# An Oily Groove with a Charged Rim: Worked Steps on YihA/YsxC

The target is the ribosome biogenesis GTP-binding protein YihA/YsxC from Mycoplasmoides. Its binding site poses a mixed problem: a greasy, aromatic-rich groove wants oily side chains, while the rim around it carries both positive and negative charges and wants partners of opposite sign. A binder must satisfy both at once.

Target sequence: MKNYFIKSAIQLSQCPQDNTSEGCFIGRSNVGKSTLINTIAKSKIAKTSKRPGMTQTLNFYNINDKRLVDLPGYGYAKLDRNKKIELTDLISDYIQNRKNLTTIFQIIDASVITEYDQWVSKFIRNNTNLKYYVVVNKIDKLNQSQSHNLKIKIADYLKIDSDNLITISALKQKNISELIKIIKNI

Starting binder, an 87-residue minibinder: DDRRRRRRAEIREIFDQLEKILESRDPSFRDEIKQLVRSVPGSYVFLLFILFLILFDDDDDDDDKEYRREFVEQLEDEYEKRRRERE

A model of the two together, with the target as the first chain:
């Protein structure tokens, strides 16, 4: 079993130069993408931080012989102008032009679902031909009322098929096996 | 490389225009956003959306809510218009 960090990249020419299929994680900086990677990997291969917006590179991981790519987080305006331009270029270029990319996983926080999540979902679905899934993380933060019919409620809110939506807790390791099955098919 | 430099120069120009619209707080901002979105190549609509995500924070104050919604609406309209023209 080989789960490890491969490399970071700040432009497409630095990405791995092979034909391996890639699935990427997109989401706000605080949705728990690094924790999720470590939970899937069953080891600490991704650096975790409580400060949002700190990742400024594409980070490539081998997870069970599949390549996962962690994109820079968005939603925090603490970067200087040049870095905002660099991240815009990096993220848009990767999603639009990376031939290896087959699947996008949109990671959202179950406790803080906003219009931004709707906009990201709609734009990804309308502007790419990639396989698309929503991973609703942090379900451990919800009370019983909030958890009732959660998958259906969120799928309705995002206007997507509930079969494309997975509810998990990376922190509490809940429902991770369902996500792993999907990752095996990227 | 030259492709990356060209993209970043184009992003910088768009960023400058968007910041000017936001800083002016002009009541005509809806028309200015519309003109900005229409001025870019259709292949850049996704790039504009990423710029929007990087530029705006969920924690932005209420004054920016109208700008965010207008920007997203114009991007959606432009994407649909250009998609129909290809069909």
């Amino acid at each position: 079993m080989k789960n490890y960090f491969i490399k970071s990249a700040i432009q497409l020419s630095q990405c791995p130069q092979d034909n391996t299929s890639e699935g990427c994680f997109i989401g706000r900086s605080n949705v728990g993408k690094s924790t999720l990677i470590n939970t899937i990997a069953k080891s600490k291969i991704a650096k975790t931080s409580k400060r949002p917006g700190m990742t400024q590179t594409l980070n490539f991981y081998n997870i069970n012989d599949k390549r996962l790519v962690d994109l820079p987080g968005y939603g925090y305006a603490k970067l200087d102008r040049n870095k905002k331009i660099e991240l815009t270029d990096l993220i848009s270029d990767y999603i639009q032009n990376r031939k290896n990319l087959t699947t996008i996983f949109q990671i959202i926080d179950a406790s803080v679902i906003t219009e931004y999540d709707q906009w990201v979902s709609k734009f990804i679905r309308n502007n790419t031909n990639l396989k698309y899934y929503v991973v609703v993380n942090k379900i451990d933060k919800l009370n019983q009322s909030q958890s009732h019919n959660l998958k259906i409620k969120i799928a309705d809110y995002l206007k997507i098929d509930s079969d494309n939506l997975i509810t998990i807790s990376a922190l509490k390791q809940k429902n991770i096996s369902e996500l792993i099955k999907i990752i095996k098919n990227i | 490389d030259d492709r990356r430099r060209r993209r970043r120069a184009e992003i910088r120009e768009i960023f400058d225009q968007l910041e000017k619209i936001l800083e002016s707080r002009d009541p005509s901002f809806r028309d200015e956003i519309k003109q900005l979105v229409r001025s870019v190549p259709g292949s850049y609509v996704f790039l504009l959306f990423i710029l929007f995500l990087i530029l705006f924070d969920d924690d932005d104050d209420d004054d920016d809510k109208e700008y965010r919604r207008e920007f997203v609406e114009q991007l959606e309209d432009e994407y649909e218009k250009r998609r129909r023209e290809r069909e």

On the target, I91, I95, Y116, W119, V120 and F123 supply much of the oily surface. R28, R81, K84 and K122 bring positive charge to the rim, and E86, D89 and E115 bring negative charge. The binder answers with four helices, of which helix 3 lies along the groove.

All structures and outcomes here are computed, so each gain or loss is a forecast about binding and not a laboratory result.

## Helix 3 along the groove

Q: The first step combines the substitutions F46S, L47R, L51F and D57E, all in binder helix 3. F46 lies against the target's I95, Q96, F123 and N127; L47 touches T88 and S92, L51 touches T88, and D57 touches G75. How does the set fare?

A: It scores below the starting design, which remains the running best. S46 hydrogen-bonds to Q96 but keeps only F123 of the oily contacts. R47 hydrogen-bonds to S92, F51 still meets T88, and E57 hardly reaches G75. A likely reason is that small, polar S46 fills the oily surface less well than F46, though the four changes are not separated.

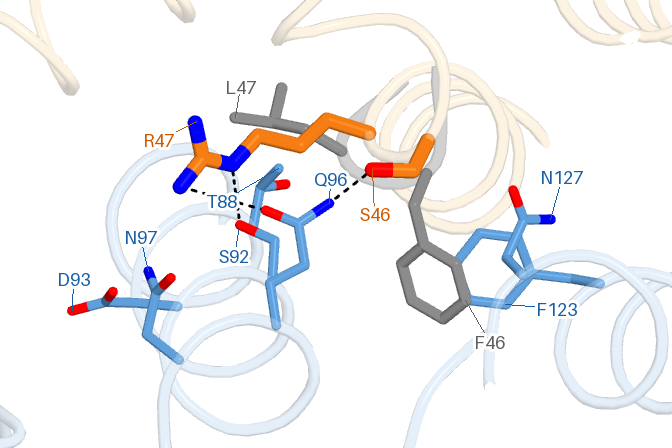
Close-up of F46S and L47R, with the old side chains gray, the new ones orange and target residues including T88, S92, Q96 and F123 blue. These views use one predicted model apiece and draw its polar contacts as dashes; the text counts only contacts that most of the models share.

Q: The next step makes F46W and I54L. F46 has the contacts just described, and I54, further along helix 3, packs against the target's K84 and L87. Is the result a better or a poorer predicted binder?

A: It is a better predicted binder, and both substitutions are carried forward. W46 keeps all of F46's contacts, adds I124, and its side chain hydrogen-bonds to the backbone of N127. L54 adds Y74 and T88. The larger aromatic plausibly suits this oily patch, but the gain belongs to the pair.

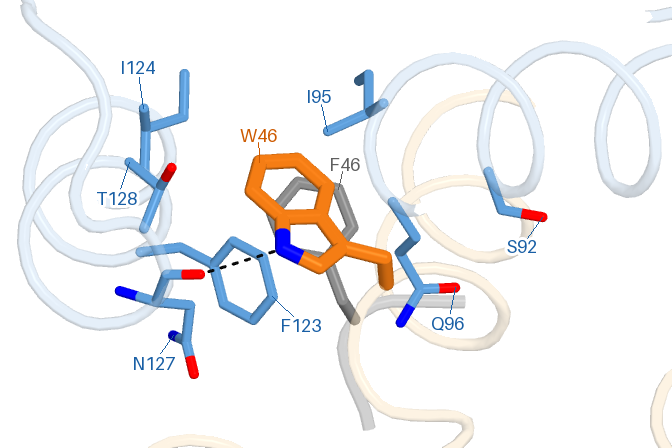
Close-up of F46W beside the target's I95, Q96, F123, I124 and N127.

## The charged rim

Q: Now R12E in helix 1 joins R30F in helix 2. The binder's R12 hydrogen-bonds to the target's N82 and packs on I85, but sits near the like-charged R81. R30 has no steady contact. What follows?

A: Predicted affinity decreases, and the running best stays. E12 keeps I85 but loses N82, F30 still finds no partner, and the binder's E19 loses its salt bridge with R81. Those lost polar contacts may contribute, yet an acid near R81 could have been expected to help, so the contacts explain this only in part.

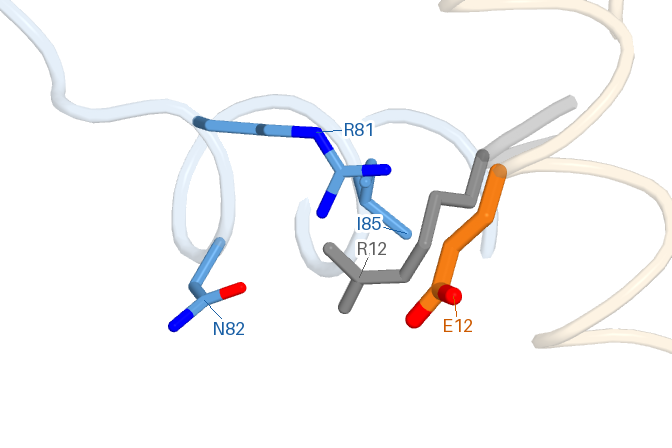
Close-up of R12E with the target's R81, N82 and I85.

Q: The following step brings R12F, F15Y, L47Y and D58F. R12 is as before; F15 packs on the target's R81, K84 and I85, L47 on T88, and D58 forms a salt bridge with R28 while touching Y116. Does the set raise or lower the forecast?

A: It lowers it, and none of the four is kept. F12 packs on R81 and I85, Y15 holds its old contacts, and Y47 gains D89 and S92. F58 packs on R28, Y74 and Y116, but cannot pair with R28's charge. That lost salt bridge may outweigh the added packing.

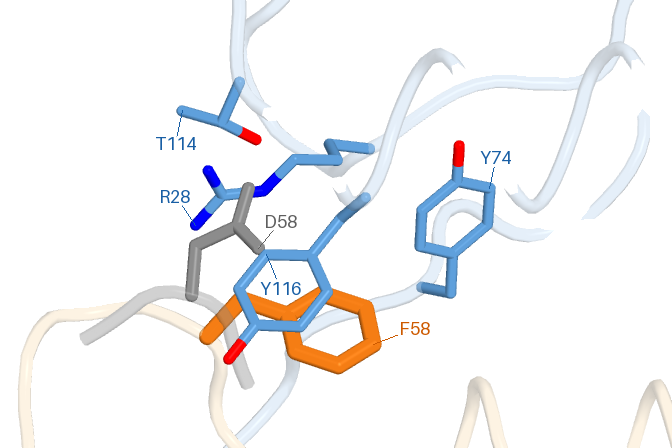
Close-up of D58F with the target's R28, Y74 and Y116.

## The core of helix 3 and its flank

Q: Consider R8D, V45Y, W46Q and L53I together. R8 pairs with the target's D89 and also packs on I85 and E86. V45 touches F123, W46 covers the patch from I95 to N127, and L53 sits on Y74 and Y116. Does the interface hold?

A: This step brings a large predicted loss, and the running best is unchanged. The model settles on no reliable placement for the binder, so there are no new contacts to interpret. Placing an acid near D89 and E86 and a polar Q on an oily patch are both plausible burdens, but the blame cannot be divided.

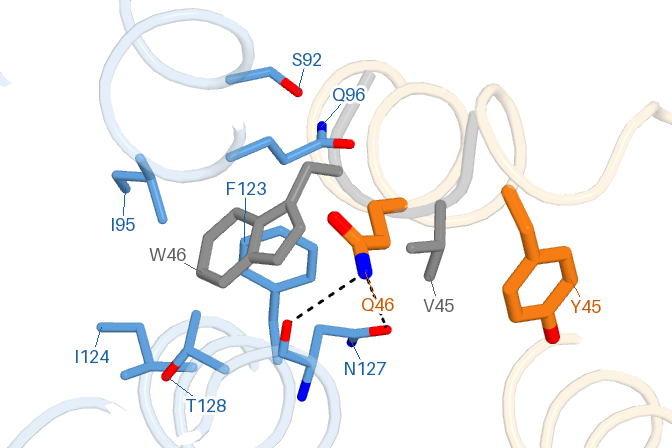
Close-up of W46Q and V45Y near the target's I95, Q96, F123 and N127.

Q: A smaller step pairs E19Y with L53Y. E19 makes a salt bridge to the target's R81, and L53 rests on Y74 and Y116. What is the effect?

A: The pair is predicted to diminish binding strongly, so it is dropped. Y19 has no steady contact, while Y53 keeps both tyrosines and adds V120. The lost charge pairing with R81 is a reasonable suspect, since Y53's own contacts look no poorer.

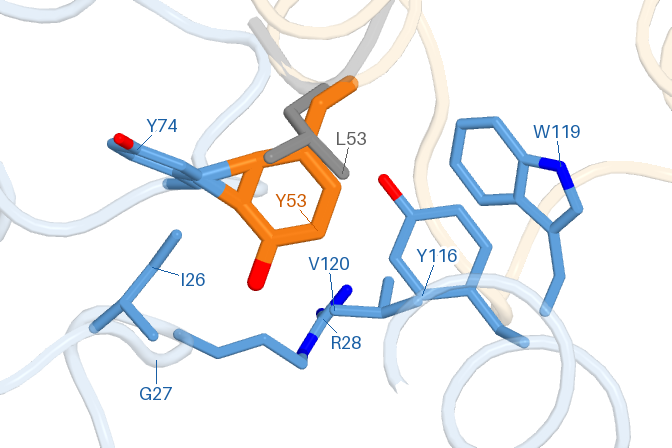
Close-up of L53Y with the target's Y74, Y116, W119 and V120.

Q: Next come I11E in helix 1 and F52A in helix 3. I11 packs on the target's I85, T88 and D89; F52 packs on Y116 and W119. How does this pair compare with the running best?

A: It scores far below it, and the running best stands. E11 touches only D89, whose charge is the same as its own, and A52 scarcely reaches W119. Like-charge repulsion and a lost aromatic contact both fit the result, and nothing here separates them.

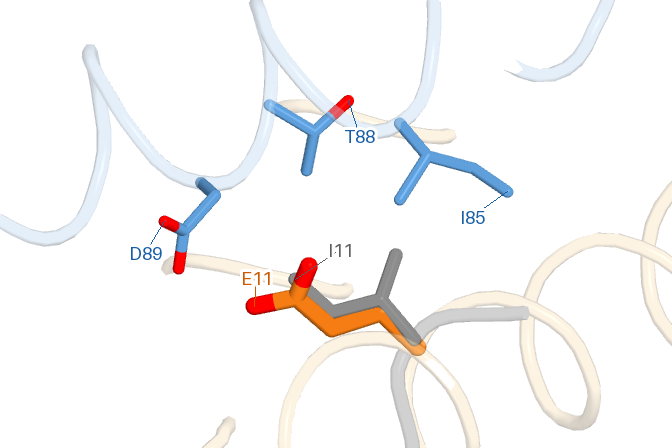
Close-up of I11E with the target's I85, T88 and D89.

## Helix 4 beside K122

Q: This step contains R5E, D59Y, E76M and Y79D. The binder's E76 forms a salt bridge with the target's K122, Y79 only grazes N127, and R5 and D59 have no steady contact. Which way does the forecast move?

A: Hardly at all: the set is level with the running best, which is retained. M76 gives up the salt bridge but packs on W119, K122 and F123. D79 hydrogen-bonds to N127, Y59 meets K78, and E5 remains free. Oily contact may roughly repay the lost charge pair.

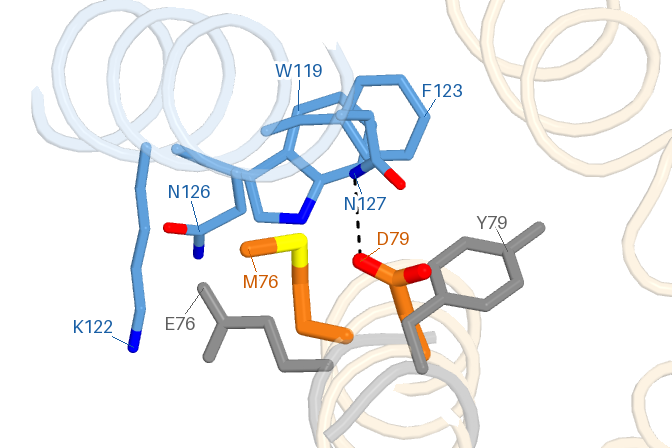
Close-up of E76M and Y79D with the target's W119, K122, F123 and N127.

Q: E76M returns with F15Y, W46F and L55I. F15 lies on the target's R81, K84 and I85, W46 on the patch around F123, and L55 just brushes K84. What does this combination do?

A: It makes no clear difference, and the running best is not replaced. F46 loses I124 and the hydrogen bond to N127's backbone, but gains S92 and T128. Y15 and I55 keep their old contacts, and M76 packs on F123. An aromatic at 46 still covers much of the oily patch, which may be why little changes.

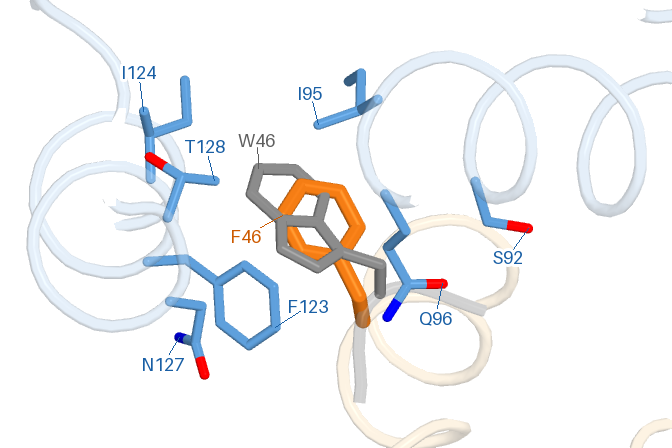
Close-up of W46F with the target's S92, I95, F123, I124 and T128.

## The aromatic floor

Q: Here the substitutions are E19F, F49M, L53M and E76D. E19 pairs with the target's R81, F49 packs on W119, V120, F123 and I124, L53 on Y74 and Y116, and E76 pairs with K122. Is this a better or poorer predicted binder?

A: It is a much poorer one, and the running best remains. F19 finds no steady contact, M49 loses I124, and M53 keeps Y74 while its backbone hydrogen-bonds to Y116. D76 preserves the salt bridge with K122. The missing partner for R81 again fits the loss, without proving its cause.

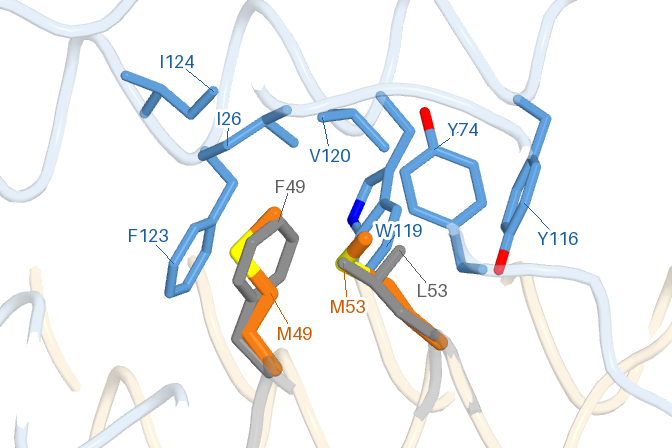
Close-up of L53M and F49M with the target's Y74, Y116, W119, V120 and F123.

Q: F49I and L53F come next, starting from the same contacts to the target's aromatic floor. Does the exchange help or hurt?

A: The forecast is a loss, and neither substitution is kept. I49 makes no steady contact, whereas F53 packs on Y116 and W119. The smaller, non-aromatic I49 probably leaves the floor less well covered, and F53 does not make up for it.

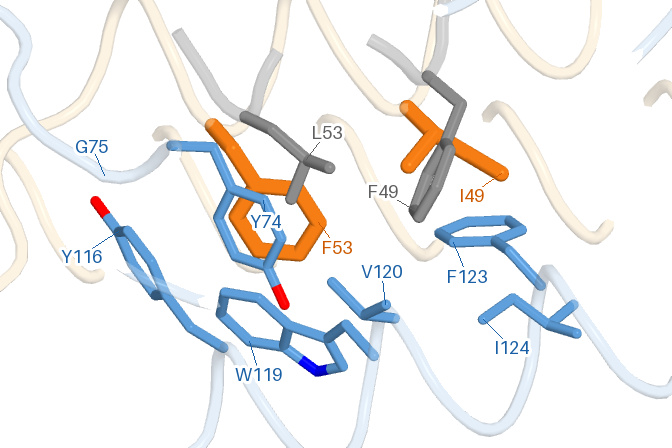
Close-up of L53F and F49I with the target's Y116, W119, V120 and F123.

Q: R30F reappears, now with K34D, S43R and E70S. The binder's R30, K34 and E70 have no steady contact, while S43's backbone hydrogen-bonds to the target's Q96. Where does this step land?

A: It scores above the running best, and all four substitutions are carried forward. The binder shifts on the target. F30 now packs on E115, Y116 and W119, D34 hydrogen-bonds to W119, R43 only skims Q96, and S70 stays free. New aromatic contact from helix 2 likely contributes, though the set shares the credit.

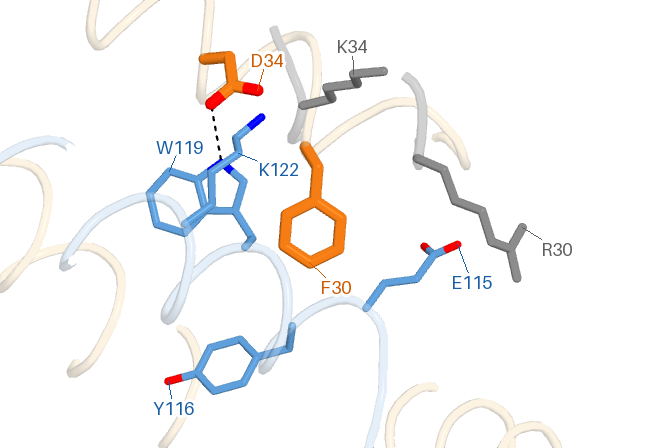
Close-up of R30F and K34D, the old binder laid onto the new pose, with the target's E115, Y116, W119 and K122.

Q: What happens when F30Y and F49H are made together? F30 has its contacts with the target's E115, Y116 and W119; F49 covers W119, V120, F123 and I124.

A: Predicted affinity decreases sharply, so the running best is kept. The binder shifts again, Y30 has no steady contact, and H49 retains only F123. More polar rings may suit this oily floor less well, but the two positions are not tested apart.

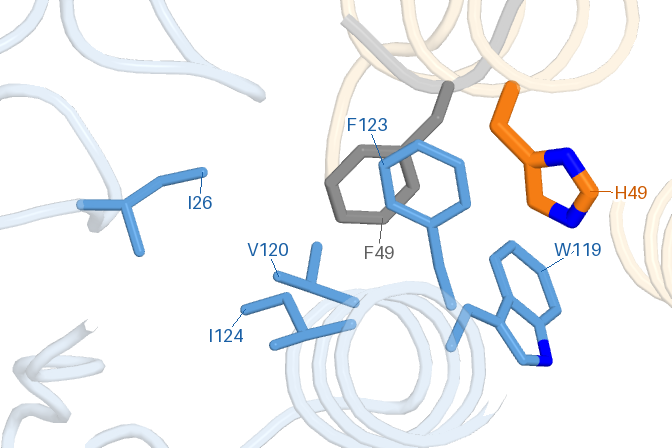
Close-up of F49H with the target's W119, V120, F123 and I124.

## The outer edges

Q: F56A in helix 3 is combined with F71Y in helix 4. F56 touches the target's R28 and Y116; F71 packs on I113, I154 and Y157. How much does the forecast change?

A: The result is about even, and the running best stays in place. A56 barely meets Y116, and the binder's D57 loses its salt bridge with R28. Y71 keeps Y157, and its backbone hydrogen-bonds to that of I113. The contacts alone do not explain why these losses cost so little.

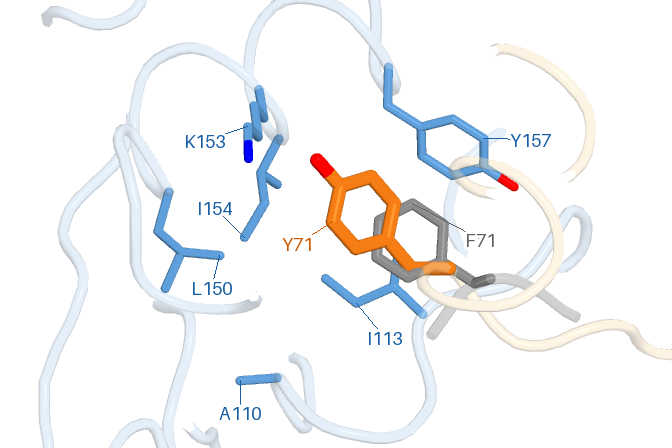
Close-up of F71Y with the target's I113, I154 and Y157.

Q: One more set holds R8D, I11L, W46H and L54V. R8 hydrogen-bonds to the target's N82, I11 packs on I85, W46 spans I95 to T128, and L54 touches Y76. What is predicted?

A: A loss, and the running best is unchanged. D8 has no steady contact and L11 only brushes I85 and D89. H46 keeps the hydrogen bond to N127's backbone but packs on Q96 alone, while V54 reaches Y74, K84 and L87. H46's lost oily contact is a likely contributor.

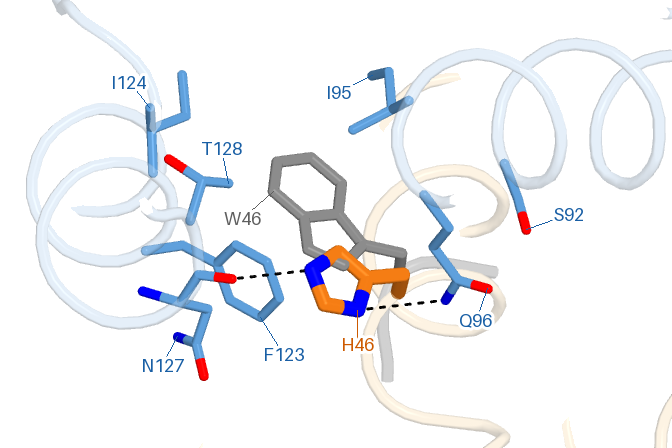
Close-up of W46H with the target's I95, Q96, F123, I124 and N127.

## The whole interface

The overall best is the design that adds R30F, K34D, S43R and E70S to F46W and I54L. It is a better predicted binder than the start.

Final binder: DDRRRRRRAEIREIFDQLEKILESRDPSFFDEIDQLVRSVPGRYVWLLFILFLLLFDDDDDDDDKEYRRSFVEQLEDEYEKRRRERE

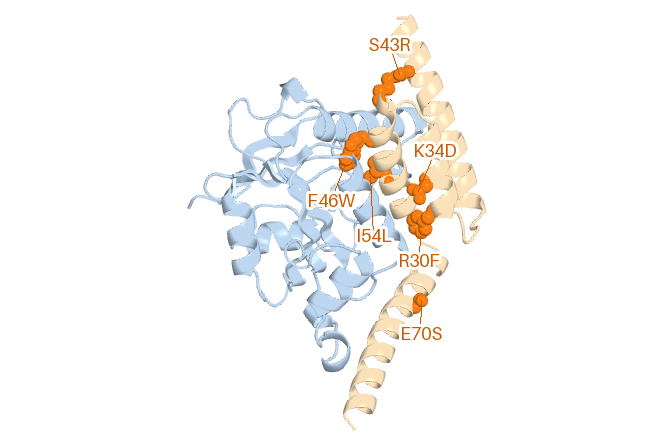
The whole final complex, target pale blue and binder pale orange, with side chains that differ from the start shown as orange spheres.

What does this target want from a binder? The predictions favor a large aromatic at binder position 46, over the target's I95, F123 and I124. W is in the best design and F appears in a level set, while S, Q and H appear only in losing ones. They also favor F at 49 and L at 53: every replacement tried there sits in a losing set, though always alongside other changes. F at 30 looks useful when it reaches Y116 and W119, as it does only in the shifted pose.

Around the rim, the predictions favor an acid at 19 to pair with the target's R81, and D at 58 near R28 in the poses tested. Near D89, an oily residue at 11 and a basic one at 8 look safer than acids. Positions 15, 56, 71 and 76 seem more tolerant, since F15Y, F56A, F71Y and E76M each occur in a level set. The main things to avoid are small or polar side chains over the oily groove and charges facing their own kind. Because most substitutions were made together, these are leanings to test one at a time.